Shaping a nanobody against a sulfur transfer protein

A protein surface where a strand lies beside a helix poses a mixed chemical problem. Its backbone groups and charged side chains need new partners when water is displaced, while its nonpolar side chains need a cover of matching shape. The site considered here lay on a Methanolobus sulfur transfer protein involved in thiamine biosynthesis, and the binder was a nanobody. All structures and binding effects were computed, and none was measured.

Target sequence: MTITLDIELINSDLSNKKLTVPVDTTYENVLDILGINQETVLLLKDKKAVPIDGIAVPGNLTIMCIASQG

Starting nanobody: QVQLQESGGGLVQAGGSLRLSCAASGRTDNIAVMGWYRQAPGKEREFVATIGRAGNAYYADSVKGRFTISRDNAKNTVYLQMNSLKPEDTAVYYCAAFDRSADEYNIITGGTAYWGQGTQVTVSS

This is the structural model for those sequences.
Amino acid sequence: MTITLDIELINSDLSNKKLTVPVDTTYENVLDILGINQETVLLLKDKKAVPIDGIAVPGNLTIMCIASQG
Amino acid sequence: QVQLQESGGGLVQAGGSLRLSCAASGRTDNIAVMGWYRQAPGKEREFVATIGRAGNAYYADSVKGRFTISRDNAKNTVYLQMNSLKPEDTAVYYCAAFDRSADEYNIITGGTAYWGQGTQVTVSS
Repeated sequence: MTITLDIELINSDLSNKKLTVPVDTTYENVLDILGINQETVLLLKDKKAVPIDGIAVPGNLTIMCIASQG
Repeated sequence: QVQLQESGGGLVQAGGSLRLSCAASGRTDNIAVMGWYRQAPGKEREFVATIGRAGNAYYADSVKGRFTISRDNAKNTVYLQMNSLKPEDTAVYYCAAFDRSADEYNIITGGTAYWGQGTQVTVSS
């Protein structure tokens, strides 16, 4: 069983992405699949932050790239 | 841009073990997730396991508990330890690597991945 995520990346050099993954994939694992360091981003679903250990829900996901304090 | 070379396949009796390796070369700085897929004669290629740079692994239900994927990021190499092998594990095993710049990823099919040439695993009864 799979789910599909439509991923918008904000403030990133990466283009928007379409990702098909197994059901029960966490957002942390989505980031690892995409090669994105989880400490550098904020995840938004329906304009609300989601926890990275949550099970990903199909559909739109926004990954907002944030810089670490220097 | 990325080349993948599998090794470690062979003939083994049921219940036995094999360890597959896949070394990546070329533009390896853009590799995100890597994985293993297999294709038995007359069947479509199927997902076996993937692992990201942070070490998060996923397994197909048919291999969970018997196979372990691991990754050495310094060597750009992924491994598949296959234990308790069964005749139904007989297939050509393909290494795949996903480029972080790709617009679409399908982890189940391996769509848009770079692929190795494959290594034969044969499990006799």

Residues are numbered sequentially along each chain, without an antibody numbering scheme. In the starting model, the nanobody's third binding loop, CDR3, ran along target residues Lys17 to Pro22. CDR2 met the target helix around Asp32, and Val33 of CDR1 rested against target Ile33. Each variant was made from the best design so far, the incumbent, and compared with it.

With R53G+I107L, the predicted hold of the nanobody on the target loosened. In CDR2, Gly53 kept the backbone hydrogen bond that arginine had made to target Asp32. In CDR3, Leu107 preserved the contacts with target Thr20 and Ile33 and also reached Val21. Nearby, binder Ser101 gained a backbone hydrogen bond to target Lys17, while binder Tyr105 lost its packing there. These small shifts did not explain the decline or assign it to either mutation.

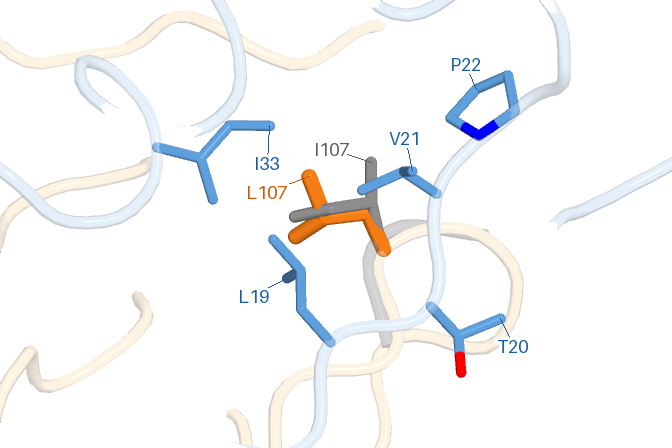
I107L is shown near target Thr20, Val21 and Ile33, with the old side chain in gray, the new one in orange and target residues in blue. Only one of the repeated predictions is pictured each time, with dashes for its possible hydrogen bonds; some don't hold up in repeat predictions, and the text doesn't count them.

When CDR3 was modified through E104Y+Y105F, predicted affinity fell sharply. Glu104 had lain against target Lys18, while Tyr105 had touched target Lys17, Leu19 and Leu34 and paired its backbone with Lys18 and Thr20. The variant could not be placed reliably on the target, so its new contacts were unknown.

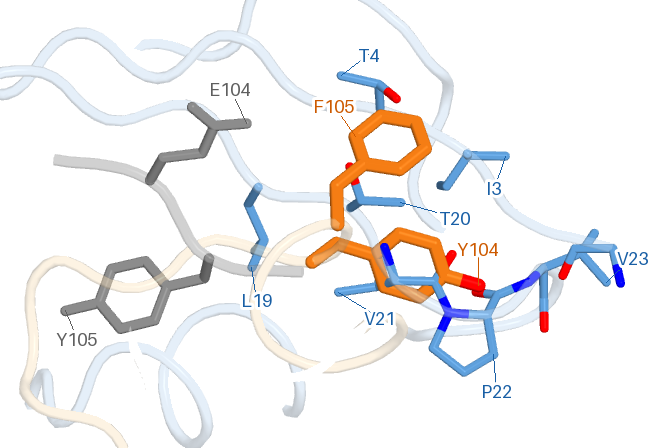
E104Y+Y105F is overlaid on the incumbent's pose, with target residues including Leu19, Thr20 and Val21.

For the R100Y+D103N variant, binding was expected to decrease greatly relative to the incumbent. Asn103 retained aspartate's hydrogen bonds to target Ser15 and Lys18. Tyr100 kept the backbone bond to target Lys17 but lacked arginine's contact with Leu14. Losing that long, positively charged side chain from CDR3 may have mattered, although the mutations were not separated.

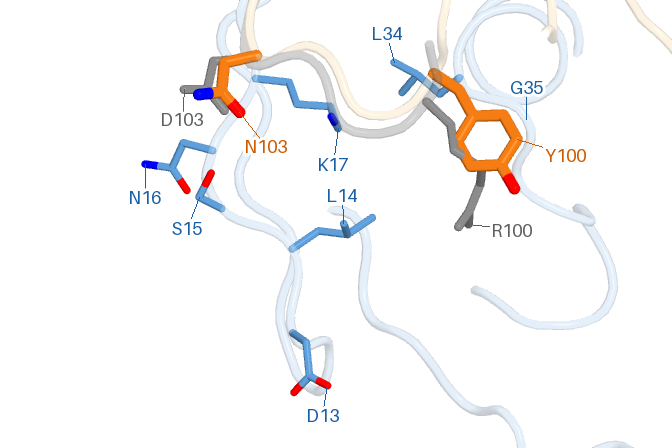
R100Y+D103N is shown beside target Leu14, Ser15, Lys17 and Gly35.

With G55L+D103T, the modelled hold on the target tightened, and this variant became the incumbent. Leu55 in CDR2, like the glycine before it, only grazed target Asp32. Thr103 gave up the hydrogen bond to target Ser15 but stayed paired with the backbone of Lys18. Binder Tyr105 gained a hydrogen bond to target Lys17, and binder Glu104 lost its packing against target Lys18. Threonine favors extended backbones and may have suited this strand pairing, but the benefit could have come from either mutation.

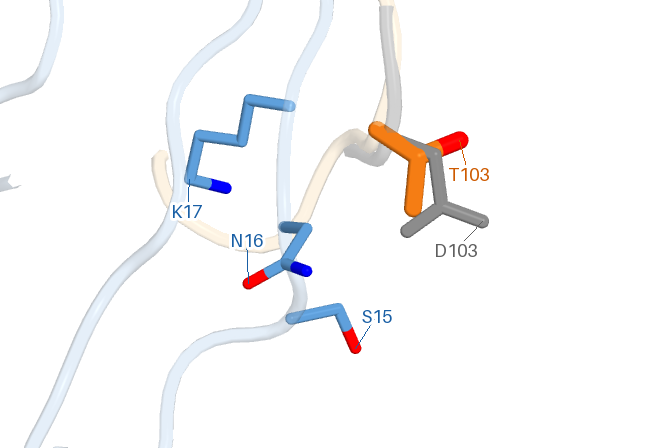
D103T is shown beside target Ser15, Asn16 and Lys17.

The binder was next modified through Y105I, and its computed affinity rose. Isoleucine kept the backbone bonds to target Lys18 and Thr20 and the packing against Leu19, while shedding tyrosine's contacts with Lys17 and Leu34. Binder Glu104 returned to target Lys18, and binder Ala32 lost touch with target Leu34. A compact side chain branched at its beta carbon plausibly fitted the paired strand better than an aromatic ring, despite its shorter reach. Y105I was carried forward.

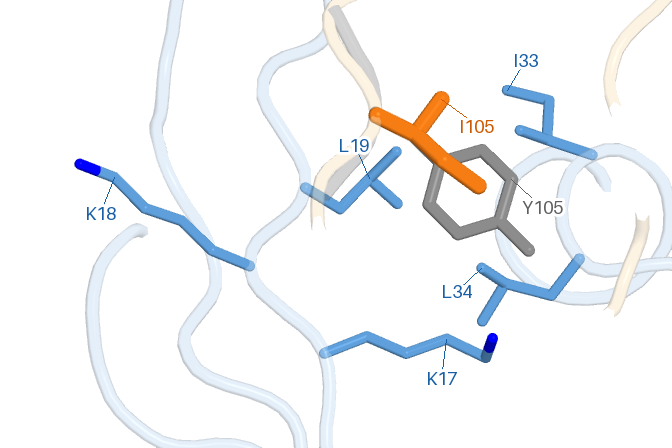
Y105I is shown among target Lys17, Lys18, Leu19 and Leu34.

Once E104W+N106H was introduced, binding was expected to drop far below that of the incumbent. Binder Glu104 and Asn106 had flanked Ile105, resting on target Lys18 and Thr20 respectively. No dependable model of the new complex emerged. As with E104Y earlier, an aromatic ring had replaced an acid beside a lysine, which suggested a cost at position 104 without isolating it.

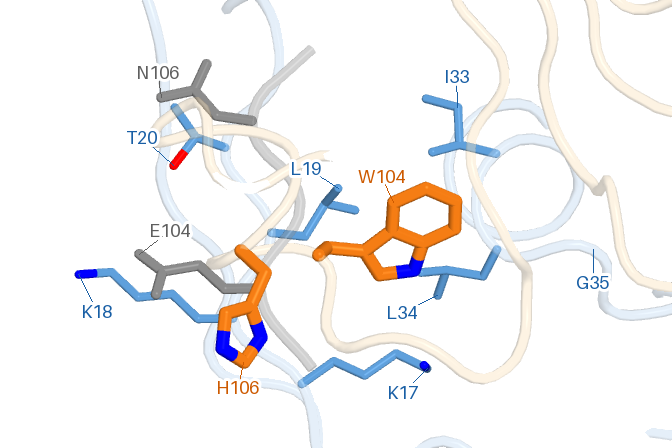
E104W+N106H is superimposed on the incumbent's pose near target Lys18, Leu19 and Thr20.

With N56Y, the predicted hold was essentially unchanged, and the incumbent stayed. This CDR2 position lost its side-chain hydrogen bond to target Asp32 but kept its backbone bond and packing there, and the ring extended over Glu28 and Asn29. Binder Gly52 also gained a backbone bond to target Asp32. The added contacts apparently just offset the lost polar one.

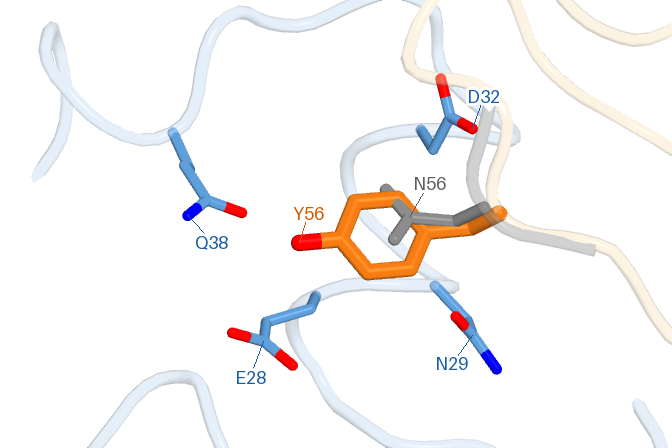
N56Y is shown against target Glu28, Asn29, Asp32 and Gln38.

When CDR3 was altered through A102V, computed affinity held steady. Valine made the same backbone hydrogen bond to target Lys17 as alanine, and its extra methyl groups found no new partner. Farther away, binder Tyr58 lost its hydrogen bond and packing with target Asp24, at no evident cost. The mutation was not retained.

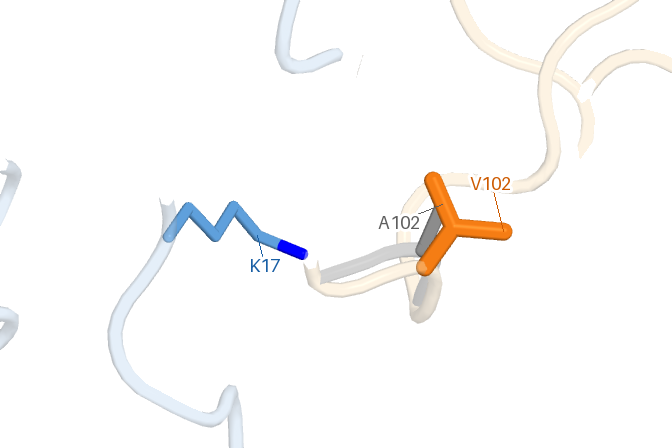
A102V is shown next to target Lys17.

For the S101G variant, binding was expected to stay about level with the incumbent, which was kept. Serine and glycine alike only brushed target Leu14 and Lys17, suggesting that this CDR3 side chain contributed little. Binder Tyr58 again parted from target Asp24.

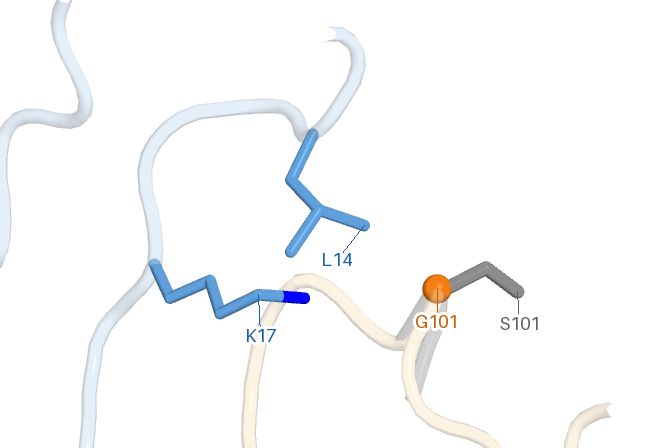
S101G is shown near target Leu14 and Lys17.

With R53Y+N106D, the predicted hold loosened greatly. Binder Arg53 had bonded through its backbone to target Asp32, and binder Asn106 had rested on target Thr20, but the variant's placement was too uncertain to compare contacts. Removing a positive charge near the acidic helix was one possible cause, and adding a negative charge to CDR3 was another.

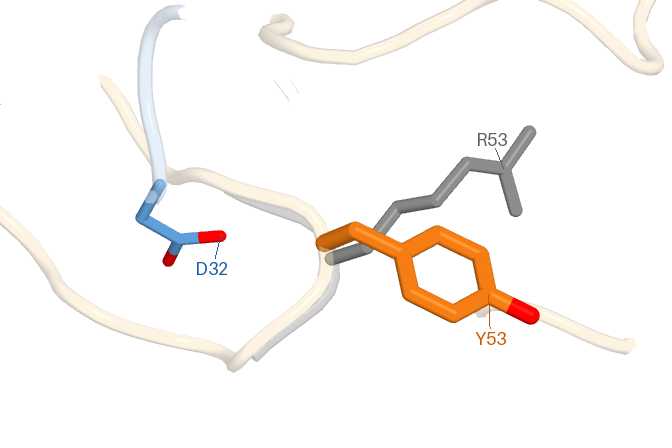
R53Y is laid onto the incumbent's pose beside target Asp32.

The binder was then modified through N106H+I107M, and its predicted affinity remained about the same, leaving the incumbent in place. His106 lay against target Thr20 as asparagine had. Met107 kept the backbone bond to target Thr20 and the contact with Ile33, and added Val21. Binder Ile108 and Tyr58 lost their contacts with target Pro22 and Asp24, respectively. The tolerance of histidine here pointed toward E104W as the likelier liability in E104W+N106H.

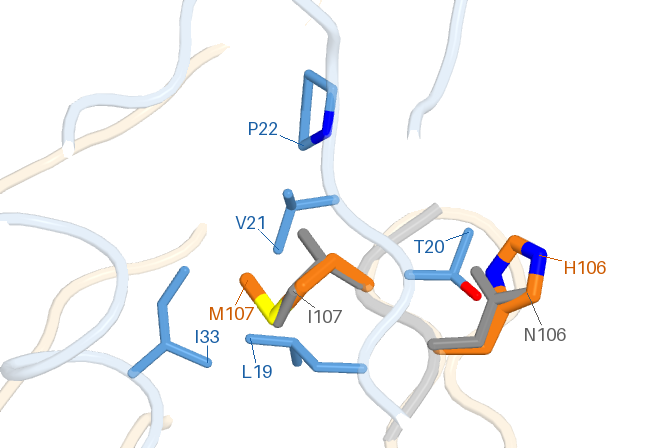
N106H+I107M is shown along target Thr20, Val21, Pro22 and Ile33.

Once R53I+I105Y was introduced, binding was expected to decrease steeply. Ile53 preserved the backbone bond to target Asp32, and the restored Tyr105 touched target Lys17 and Leu34 again in addition to Leu19. Binder Tyr58 lost target Asp24, as it had in several neutral variants. Reversing the favorable Y105I probably explained part of the decline. Every variant lacking Arg53 had also fared worse, although each carried a second mutation.

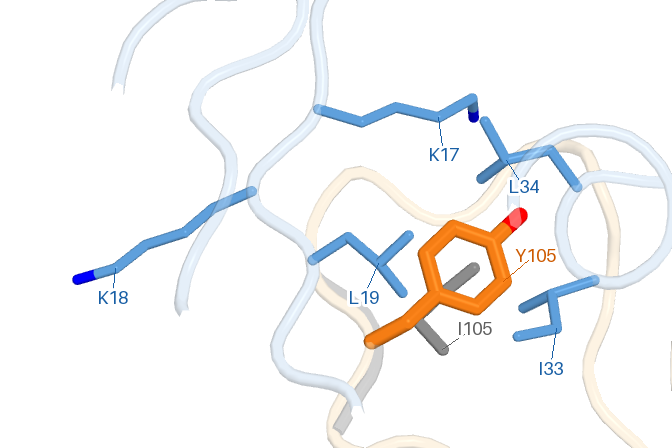
I105Y is shown among target Lys17, Leu19, Ile33 and Leu34.

With A54R+S101D, the modelled hold was much as before, and neither mutation was adopted. Arg54 in CDR2 kept alanine's backbone bond to target Asp32 and added packing against Asp32 and Gln38. Asp101 remained at the fringe of target Leu14 and Lys17, and binder Tyr58 again lost target Asp24. An extra positive charge beside the helix thus brought no net benefit in this pairing.

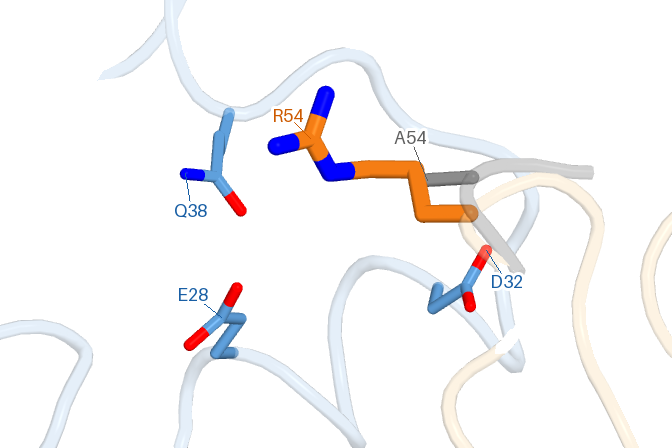
A54R is shown near target Glu28, Asp32 and Gln38.

When CDR2 was modified through G52V alone, predicted affinity fell sharply. Glycine had scarcely contacted target Asp32, whereas valine pressed against both Asp32 and Ile33. Binder Arg53, Ala54 and Asn56 all lost their backbone hydrogen bonds to that aspartate. New contacts from binder Arg100 to target Leu34 and binder Ser101 to target Lys17 did not compensate. Glycine, having no side chain, probably allowed the loop to close around the carboxylate in a way that valine obstructed.

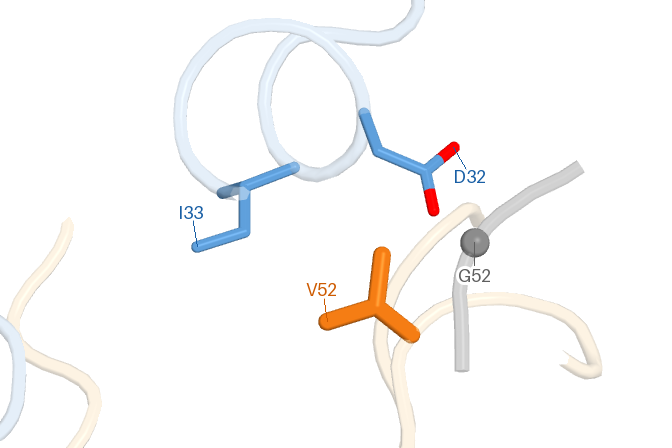
G52V is shown beside target Asp32 and Ile33.

For the N56Y+Y58T variant, binding was expected to increase, and both mutations were carried forward. Tyr56 again traded a side-chain hydrogen bond for broader packing over target Glu28, Asn29 and Asp32. Thr58 stayed against target Pro22 but exchanged tyrosine's contacts with Asp24 for a hydrogen bond to Asn29. New backbone bonds ran from binder Gly52 and Leu55 to target Asp32, and from binder Ala57 to target Asn29. Because N56Y alone had been neutral, the gain required Y58T, either by itself or in cooperation with Tyr56. The smaller residue may have let CDR2 settle closer to the helix.

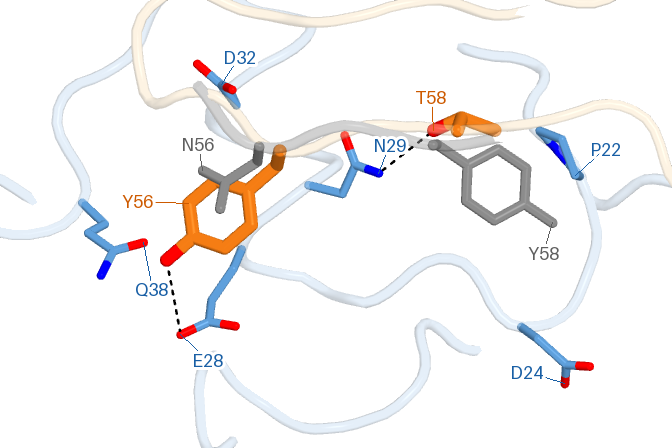
N56Y+Y58T is shown with target Pro22, Asp24, Glu28, Asn29 and Asp32.

With S101D+I107R, the predicted hold weakened greatly, and no reliable bound arrangement was found. Binder Ser101 had been peripheral, whereas Ile107 had paired with the backbone of target Thr20 and covered target Ile33. Since S101D had been tolerated alongside A54R, the likelier cause was the placement of a charged arginine against a nonpolar patch.

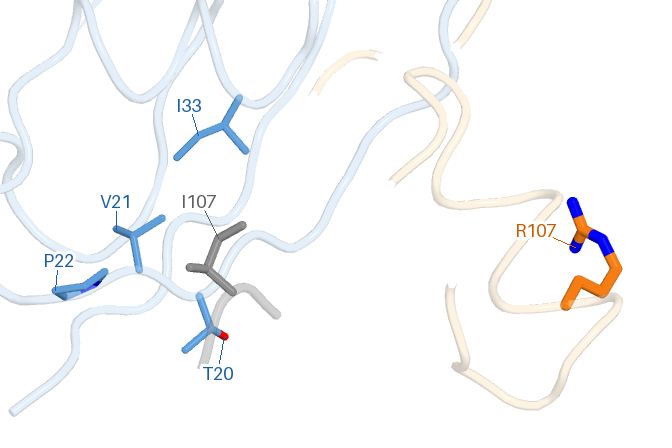
I107R is overlaid on the incumbent's pose near target Thr20, Val21, Pro22 and Ile33.

The best design overall carried G55L+N56Y+Y58T+D103T+Y105I and was predicted to bind far better than the starting nanobody, with a confidently modelled interface.

Final sequence: QVQLQESGGGLVQAGGSLRLSCAASGRTDNIAVMGWYRQAPGKEREFVATIGRALYATYADSVKGRFTISRDNAKNTVYLQMNSLKPEDTAVYYCAAFDRSATEINIITGGTAYWGQGTQVTVSS

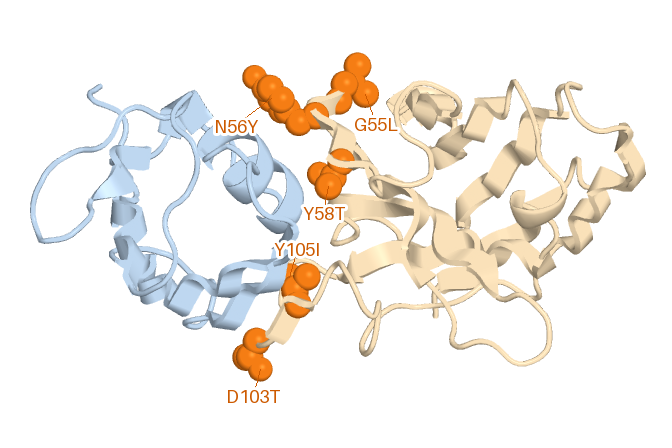
The whole final complex is shown with the target in pale blue, the binder in pale orange and the side chains that differ from the start as orange spheres.

Along the target strand, the predictions favored a CDR3 that paired its backbone with target Lys18 and Thr20 through binder positions 103, 105 and 107. Isoleucine was preferred to tyrosine at 105, over target Leu19, and a nonpolar residue such as isoleucine or methionine suited 107, over target Ile33. Binder Thr103 was favored together with Leu55, while positions 101 and 102 appeared to tolerate change without rewarding it.

At the helix, the predictions favored a CDR2 whose backbone surrounded target Asp32, with glycine at binder position 52 and the combination of Tyr56 and a small, polar Thr58 beside target Asn29. The clearest thing to avoid was bulk at 52. On the weaker evidence of paired mutations, the predictions also favored keeping binder Arg53 and Arg100, avoiding aromatic replacements for Glu104, and leaving position 107 uncharged.